Interviewer: The target is a bacterial HEPN domain-containing protein: MIWQMGDEYAILESIKKLVISGKYRVRIHAIRHMIEEGFNETNTIEALTGNSKIIENYPDDYRCLILGNFHFAEATTSPLHTVCDYSMPDLIDIVTAYIPQKPWWITPTKRGKSS

The starting design is an 89-residue minibinder: SKEEEEQRARVNQIILEINRAAGKLVYKYLKKYPNQVEEQRKKILKKINKLILKKSKKNKIKPKYTKEILKNGKKAIDKAIEQYLKMQQ

Here is the predicted structure of the unmutated complex.
Amino acid sequence: MIWQMGDEYAILESIKKLVISGKYRVRIHAIRHMIEEGFNETNTIEALTGNSKIIENYPDDYRCLILGNFHFAEATTSPLHTVCDYSMPDLIDIVTAYIPQKPWWITPTKRGKSS
Amino acid sequence: SKEEEEQRARVNQIILEINRAAGKLVYKYLKKYPNQVEEQRKKILKKINKLILKKSKKNKIKPKYTKEILKNGKKAIDKAIEQYLKMQQ
């Protein structure tokens, strides 16, 4: 029983704790989005560890989608989606990250229909 | 003021567009010319600065904000290069 499958709050707090402690790795698909979409690992950590929330959780796969925000300029923020794998008790995989955009996302929390 | 808020909104949108363009150009040209990082950085900067000036003119951006966008564009290119080189490790 490695994971306590409690509420999403507990999962999110565990993710934040591990990420703050540097116990994470960024998978290549997330790095590609960072380059193509103009954000970076520091922005991703800011979005994860700030006032973030799980907006989708897939506990059978130990994966969740987290919505957060990052600053790309002093007074300017962008939403960020981060897919985290929390299957390992001492390491978070940042599987992918991207800026939510239409048509797939109408708002940062509301999925669009397939176009 | 309302006018300043509208200028700031246009500036922020341009910054986002420029950050994306910088990332795409870095990926494209460093993939094609992996041993020419500094040469490609200079070429990408030239292209990005042209794009910033075009967008600033089209959106009637005040010169002080155009200077801000130019400064941000240089930083965006440098960050994208850093990320690309990290990806190769």

Where do they meet?

Designer: The target's site includes helical residues I28, I31, R32 and M34 through E37, loop residues G38, F39 and N40, and strand residues F72, A73, T76 and S78. The binder faces it with helices 1 and 3. All the structures and binding effects here are computed predictions, not measurements.

Interviewer: What does Q83->M do in binder helix 3?

Designer: That mutant scores below the starting design. Q83 hydrogen-bonds to the backbone of target F39 and rests against N40. Methionine has similar reach but no amide to make that bond, a plausible cost, though the mutant cannot be placed reliably on the target. Q83 stays.

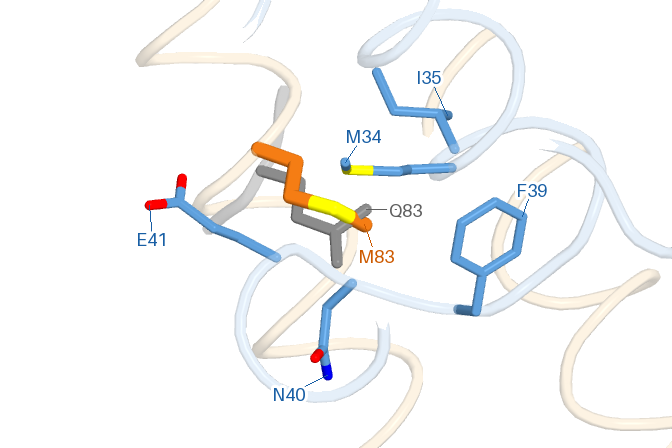
Q83->M, with the old side chain gray, the new one orange, and target M34, I35, F39, N40 and E41 blue. Only one of the repeated predictions is pictured each time, with dashes for its possible hydrogen bonds; the text follows the consensus of the predictions, so the two can differ.

Interviewer: And R20->A, in helix 1?

Designer: It scores far above the start and becomes the running best. Alanine still touches target E37, as arginine does. Binder Y27 gains contacts with target R32 and E36, while binder K86 loses its salt bridge to target E41. Removing a long side chain may let the helix settle better against the site.

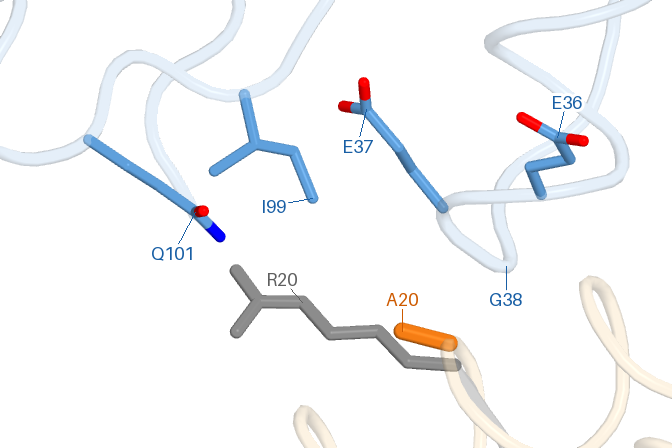
R20->A beside target E36, E37 and G38.

Interviewer: What about K24->R, a turn along that helix?

Designer: The mutant scores far below the running best, so lysine remains. K24 lies against target E36, whereas arginine yields no dependable model of the complex. Both are positive, so charge alone does not seem sufficient here.

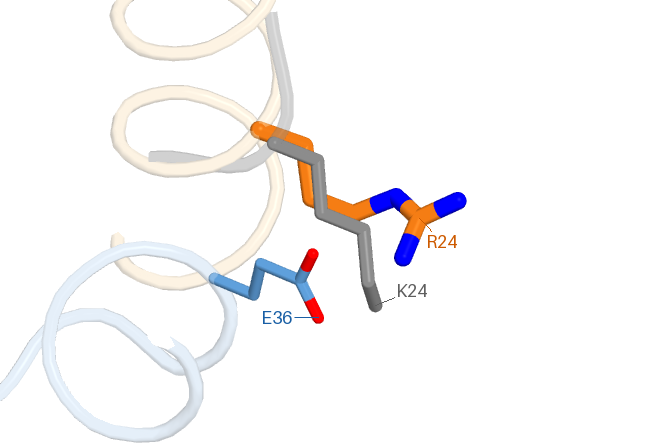
K24->R beside target E36.

Interviewer: Suppose G23->A in helix 1 comes with M87->A in helix 3?

Designer: Together they score far below the running best and are dropped. G23 grazes target I35 and E36, and M87 covers the hydrophobic patch of target I28, I31 and I35. The mutant's placement is uncertain. An added methyl at 23 could crowd the interface, or shortening 87 could uncover the patch.

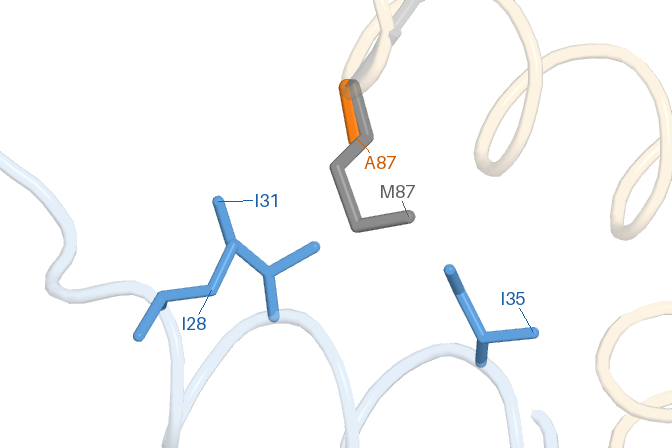
M87->A laid onto the earlier design's pose, with target I28, I31 and I35.

Interviewer: How does Q83->Y fare?

Designer: It scores far below the running best, with no trustworthy arrangement of the complex. In the running best, Q83 fits against target I35 and N40 while bonding to the F39 backbone. A bulky ring probably cannot reproduce that geometry, even with a hydroxyl at its tip.

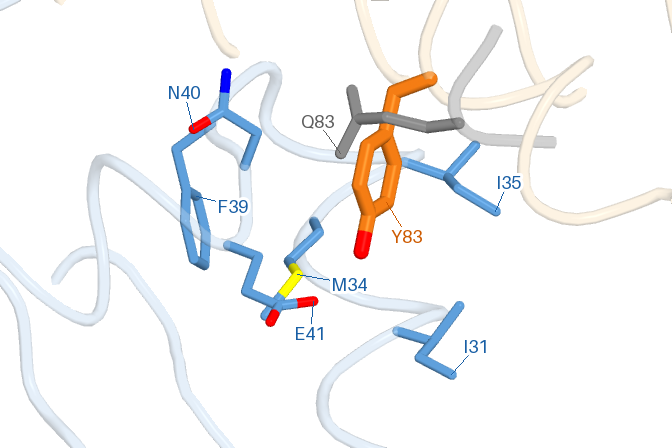
Q83->Y near target I35, F39 and N40.

Interviewer: In helix 1, what comes of N12->T?

Designer: This one scores far below the running best. N12 touches and hydrogen-bonds to target T76, but the threonine mutant has no clear docking position. Threonine is polar too, though shorter and branched near the backbone, so its hydroxyl may not reach.

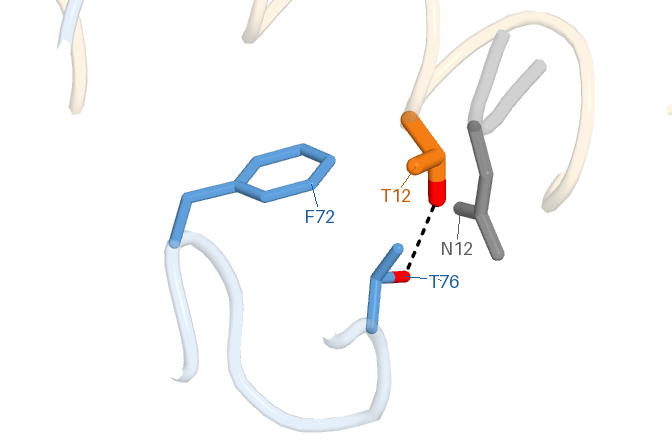
N12->T beside target F72 and T76.

Interviewer: And N12->D at the same position?

Designer: Aspartate scores above the running best and is carried forward with A20. It keeps the contact and hydrogen bond with target T76 and adds contact with F72. It has nearly asparagine's shape, and its carboxylate may be a better acceptor for that bond.

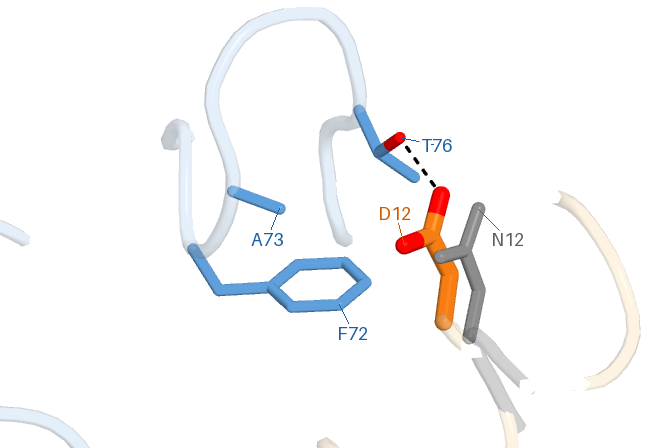
N12->D with target F72, A73 and T76.

Interviewer: What happens with N72->K and K79->Q, both in binder helix 3?

Designer: The pair scores far above the running best, and both are kept. Neither original residue contacts the target consistently. Now binder K72 just brushes target F72, while Q79 sits against target N40 and hydrogen-bonds to it. Amides pair well because each can donate and accept, but the two substitutions arrive together, so neither gets sole credit.

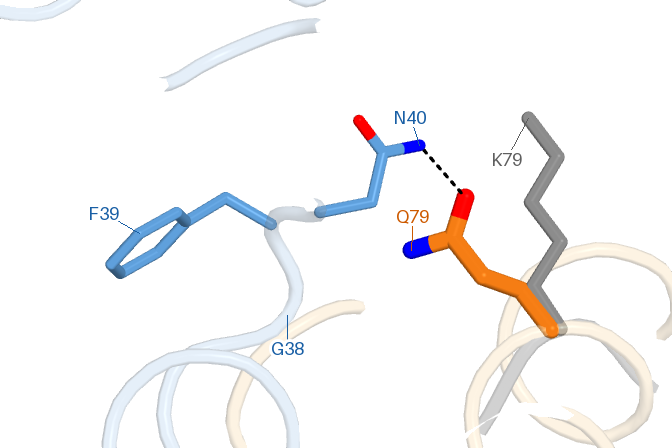
K79->Q beside target G38, F39 and N40.

Interviewer: How about K24->H with M87->W?

Designer: That combination scores far below the running best and leaves the binding geometry unresolved. K24 touches target E36 and bonds to its backbone, which the shorter histidine may not reach. Flexible M87 fits among target I28, I31 and I35, where rigid tryptophan may be too large. Either could be responsible.

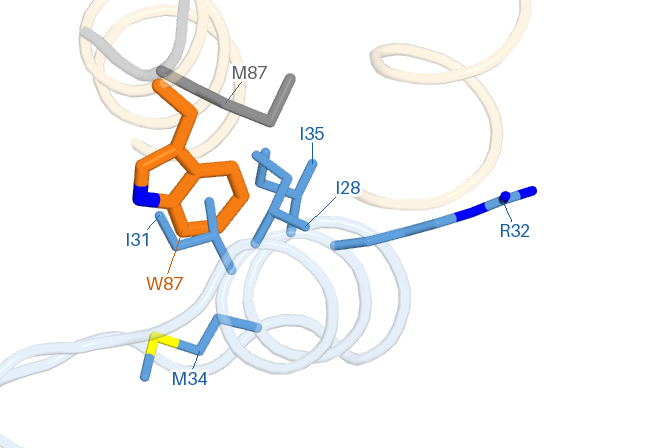
M87->W laid onto the earlier design's pose, near target I28, I31 and I35.

Interviewer: Take A20->L in helix 1 with A80->L in helix 3.

Designer: The mutant scores far below the running best, so both alanines stay. L20 retains contact with target E37, and L80 presses on target I35, which A80 only skims. Elsewhere, binder R8 gains a salt bridge to target E74 and contact with A75, and binder D12 trades target F72 for A73. Binder K24 and Y27 lose their packing against target E36 and R32, respectively. The added bulk seems to shift helix 1, and the new contacts do not compensate.

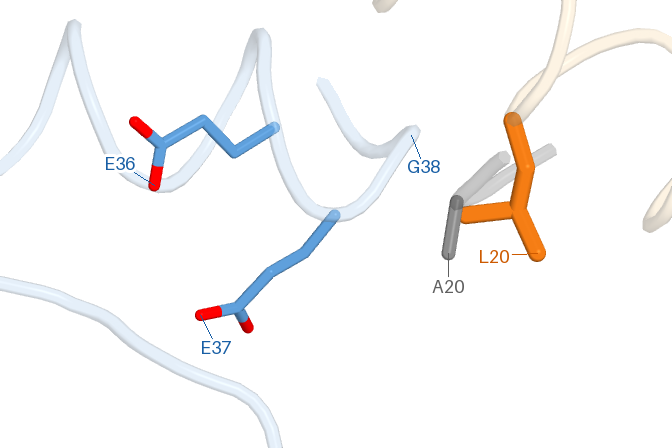
A20->L beside target E36, E37 and G38.

Interviewer: What do Q79->R and Q83->K give?

Designer: They score far below the running best, without a credible bound arrangement. Both glutamines touch target N40, with Q79 bonding to it and Q83 to the F39 backbone. Arginine and lysine side chains add positive charge and cannot accept hydrogen bonds, which may suit this loop poorly. Their separate effects are unknown.

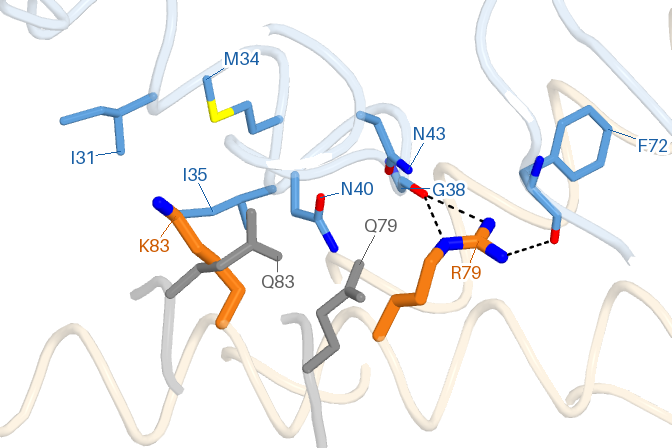
Q79->R and Q83->K near target M34, I35, G38 and N40.

Interviewer: And I15->L with L16->T, in helix 1?

Designer: This pair also scores far below the running best. I15 and L16 both lean on the ring of target F72, while the mutant's contacts cannot be assigned reliably. Leucine reshapes position 15, and threonine makes 16 smaller and more polar, so either might spoil the hydrophobic fit.

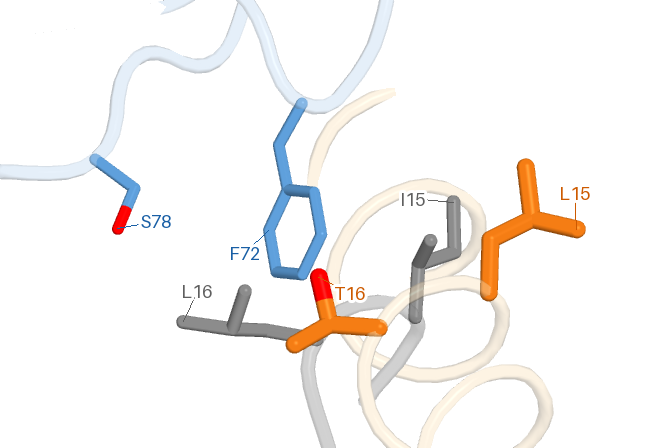
I15->L and L16->T with target F72 and S78.

Interviewer: Where does N19->I land?

Designer: It scores far below the running best. Like asparagine, isoleucine at this helix 1 position lies against target G38, and it also reaches F72. However, binder D12 loses its contacts with target F72 and T76, including the hydrogen bond. A local gain apparently comes at the expense of an anchor farther along the helix.

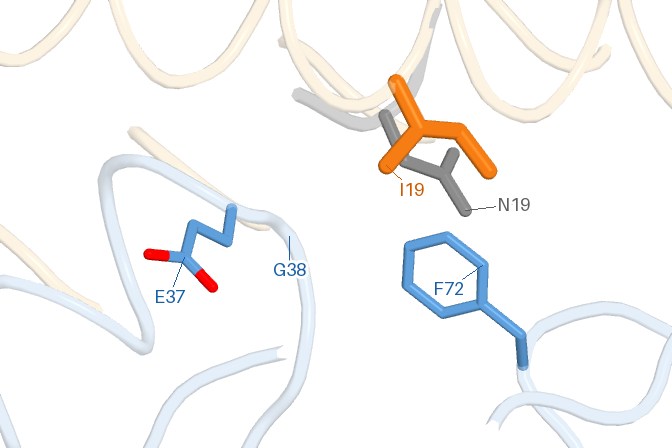
N19->I with target E37, G38 and F72.

Interviewer: What is the result of D12->L?

Designer: Leucine scores far below the running best, and no convincing complex emerges. D12 touches target F72 and T76 and bonds to the latter. Leucine branches similarly but has no polar side-chain atoms, which suggests that shape alone is not enough.

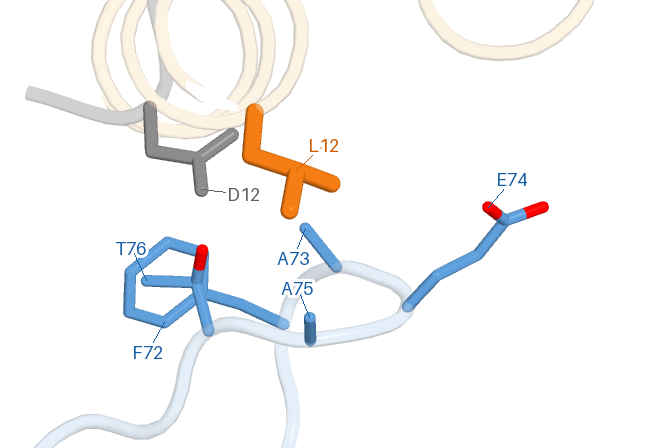
D12->L near target F72, A73 and T76.

Interviewer: Farther along helix 1, how does Y27->R do?

Designer: That substitution scores far below the running best. Tyrosine spans target R32, I35 and E36. Arginine still touches R32 and forms a salt bridge with E36, but it loses I35 and brings its positive charge close to that of R32. Repulsion and lost hydrophobic contact probably outweigh the bridge.

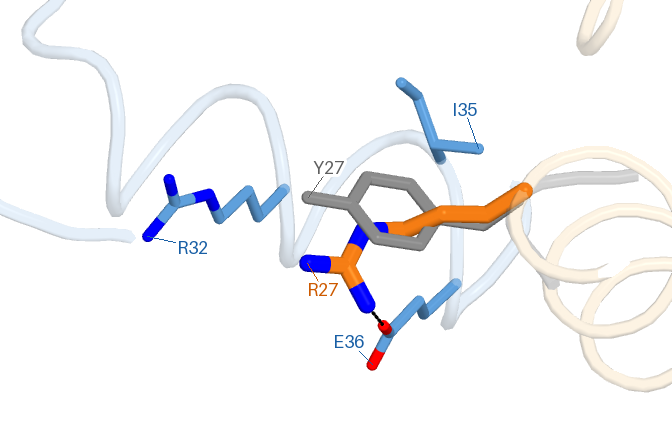
Y27->R with target R32, I35 and E36.

Interviewer: What about D12->E?

Designer: Glutamate scores below the running best. It keeps the charge and the contacts with target F72 and T76, but the hydrogen bond disappears, and binder N19 loses touch with target G38. The extra methylene probably puts the carboxylate out of position, so aspartate stays.

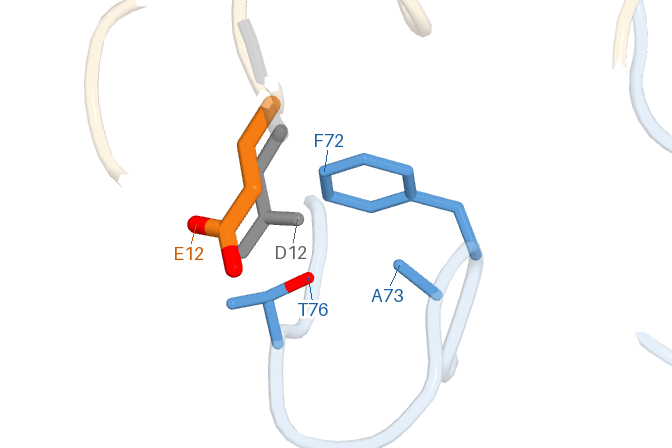
D12->E with target F72, A73 and T76.

Interviewer: And N19->M?

Designer: The mutant scores below the running best, and asparagine is retained. Both side chains rest on target G38, so the contacts do not explain the difference.

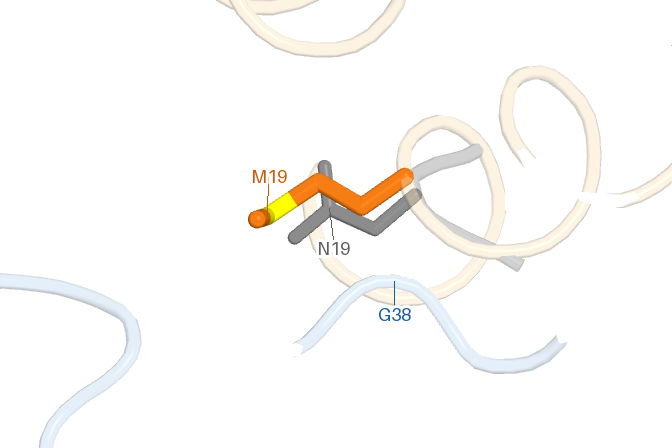
N19->M beside target G38.

Interviewer: In helix 3, what does Q79->F do?

Designer: It scores far below the running best, with its position on the target in doubt. Q79 touches and hydrogen-bonds to target N40. Phenylalanine cannot make that bond, and its ring may fit badly against the polar loop.

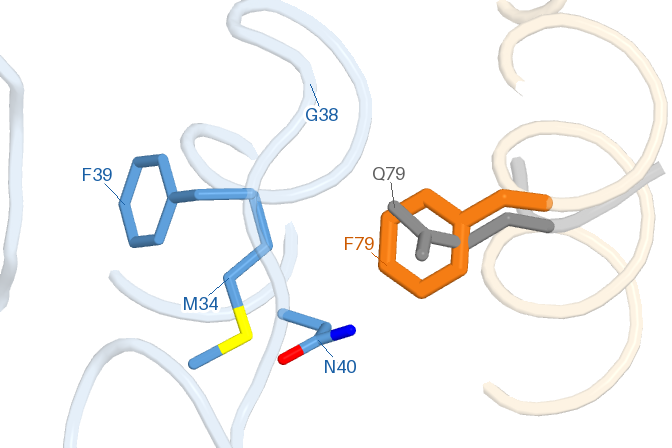
Q79->F near target M34, G38, F39 and N40.

Interviewer: Which design is best overall?

Designer: The one carrying N12->D, R20->A, N72->K and K79->Q. It scores far above the start, and its interface is predicted with confidence. Its sequence is: SKEEEEQRARVDQIILEINAAAGKLVYKYLKKYPNQVEEQRKKILKKINKLILKKSKKNKIKPKYTKEILKKGKKAIDQAIEQYLKMQQ

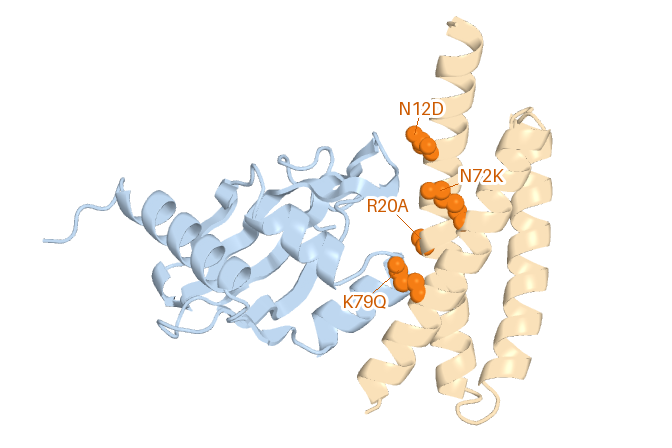
The whole final complex, with the target pale blue, the binder pale orange, and side chains that differ from the start as orange spheres.

Interviewer: What does this target want from a binder?

Designer: The predictions favor hydrophobic contact flanked by closely fitted polar groups. Binder I15 and L16 cover target F72, M87 covers target I28, I31 and I35, and Y84 adds to the contact with I35. Aliphatic side chains appear to suit 15, 16 and 87, although that evidence comes from paired substitutions.

Along helix 1, they favor a short hydrogen-bond acceptor at 12, preferably aspartate, for target T76, then asparagine at 19 over G38 and a small alanine at 20 beside E37. Lysine suits 24 next to target E36, and tyrosine suits 27 across R32, I35 and E36. On helix 3, they favor neutral glutamines at 79 and 83 for target N40 and the F39 backbone.

They argue against replacing those hydrogen-bonding groups with hydrophobic ones, changing the reach at 12, enlarging 20 and 80 together, or putting arginine at 24 or 27. An added contact can leave predicted binding worse when it disturbs those already in place.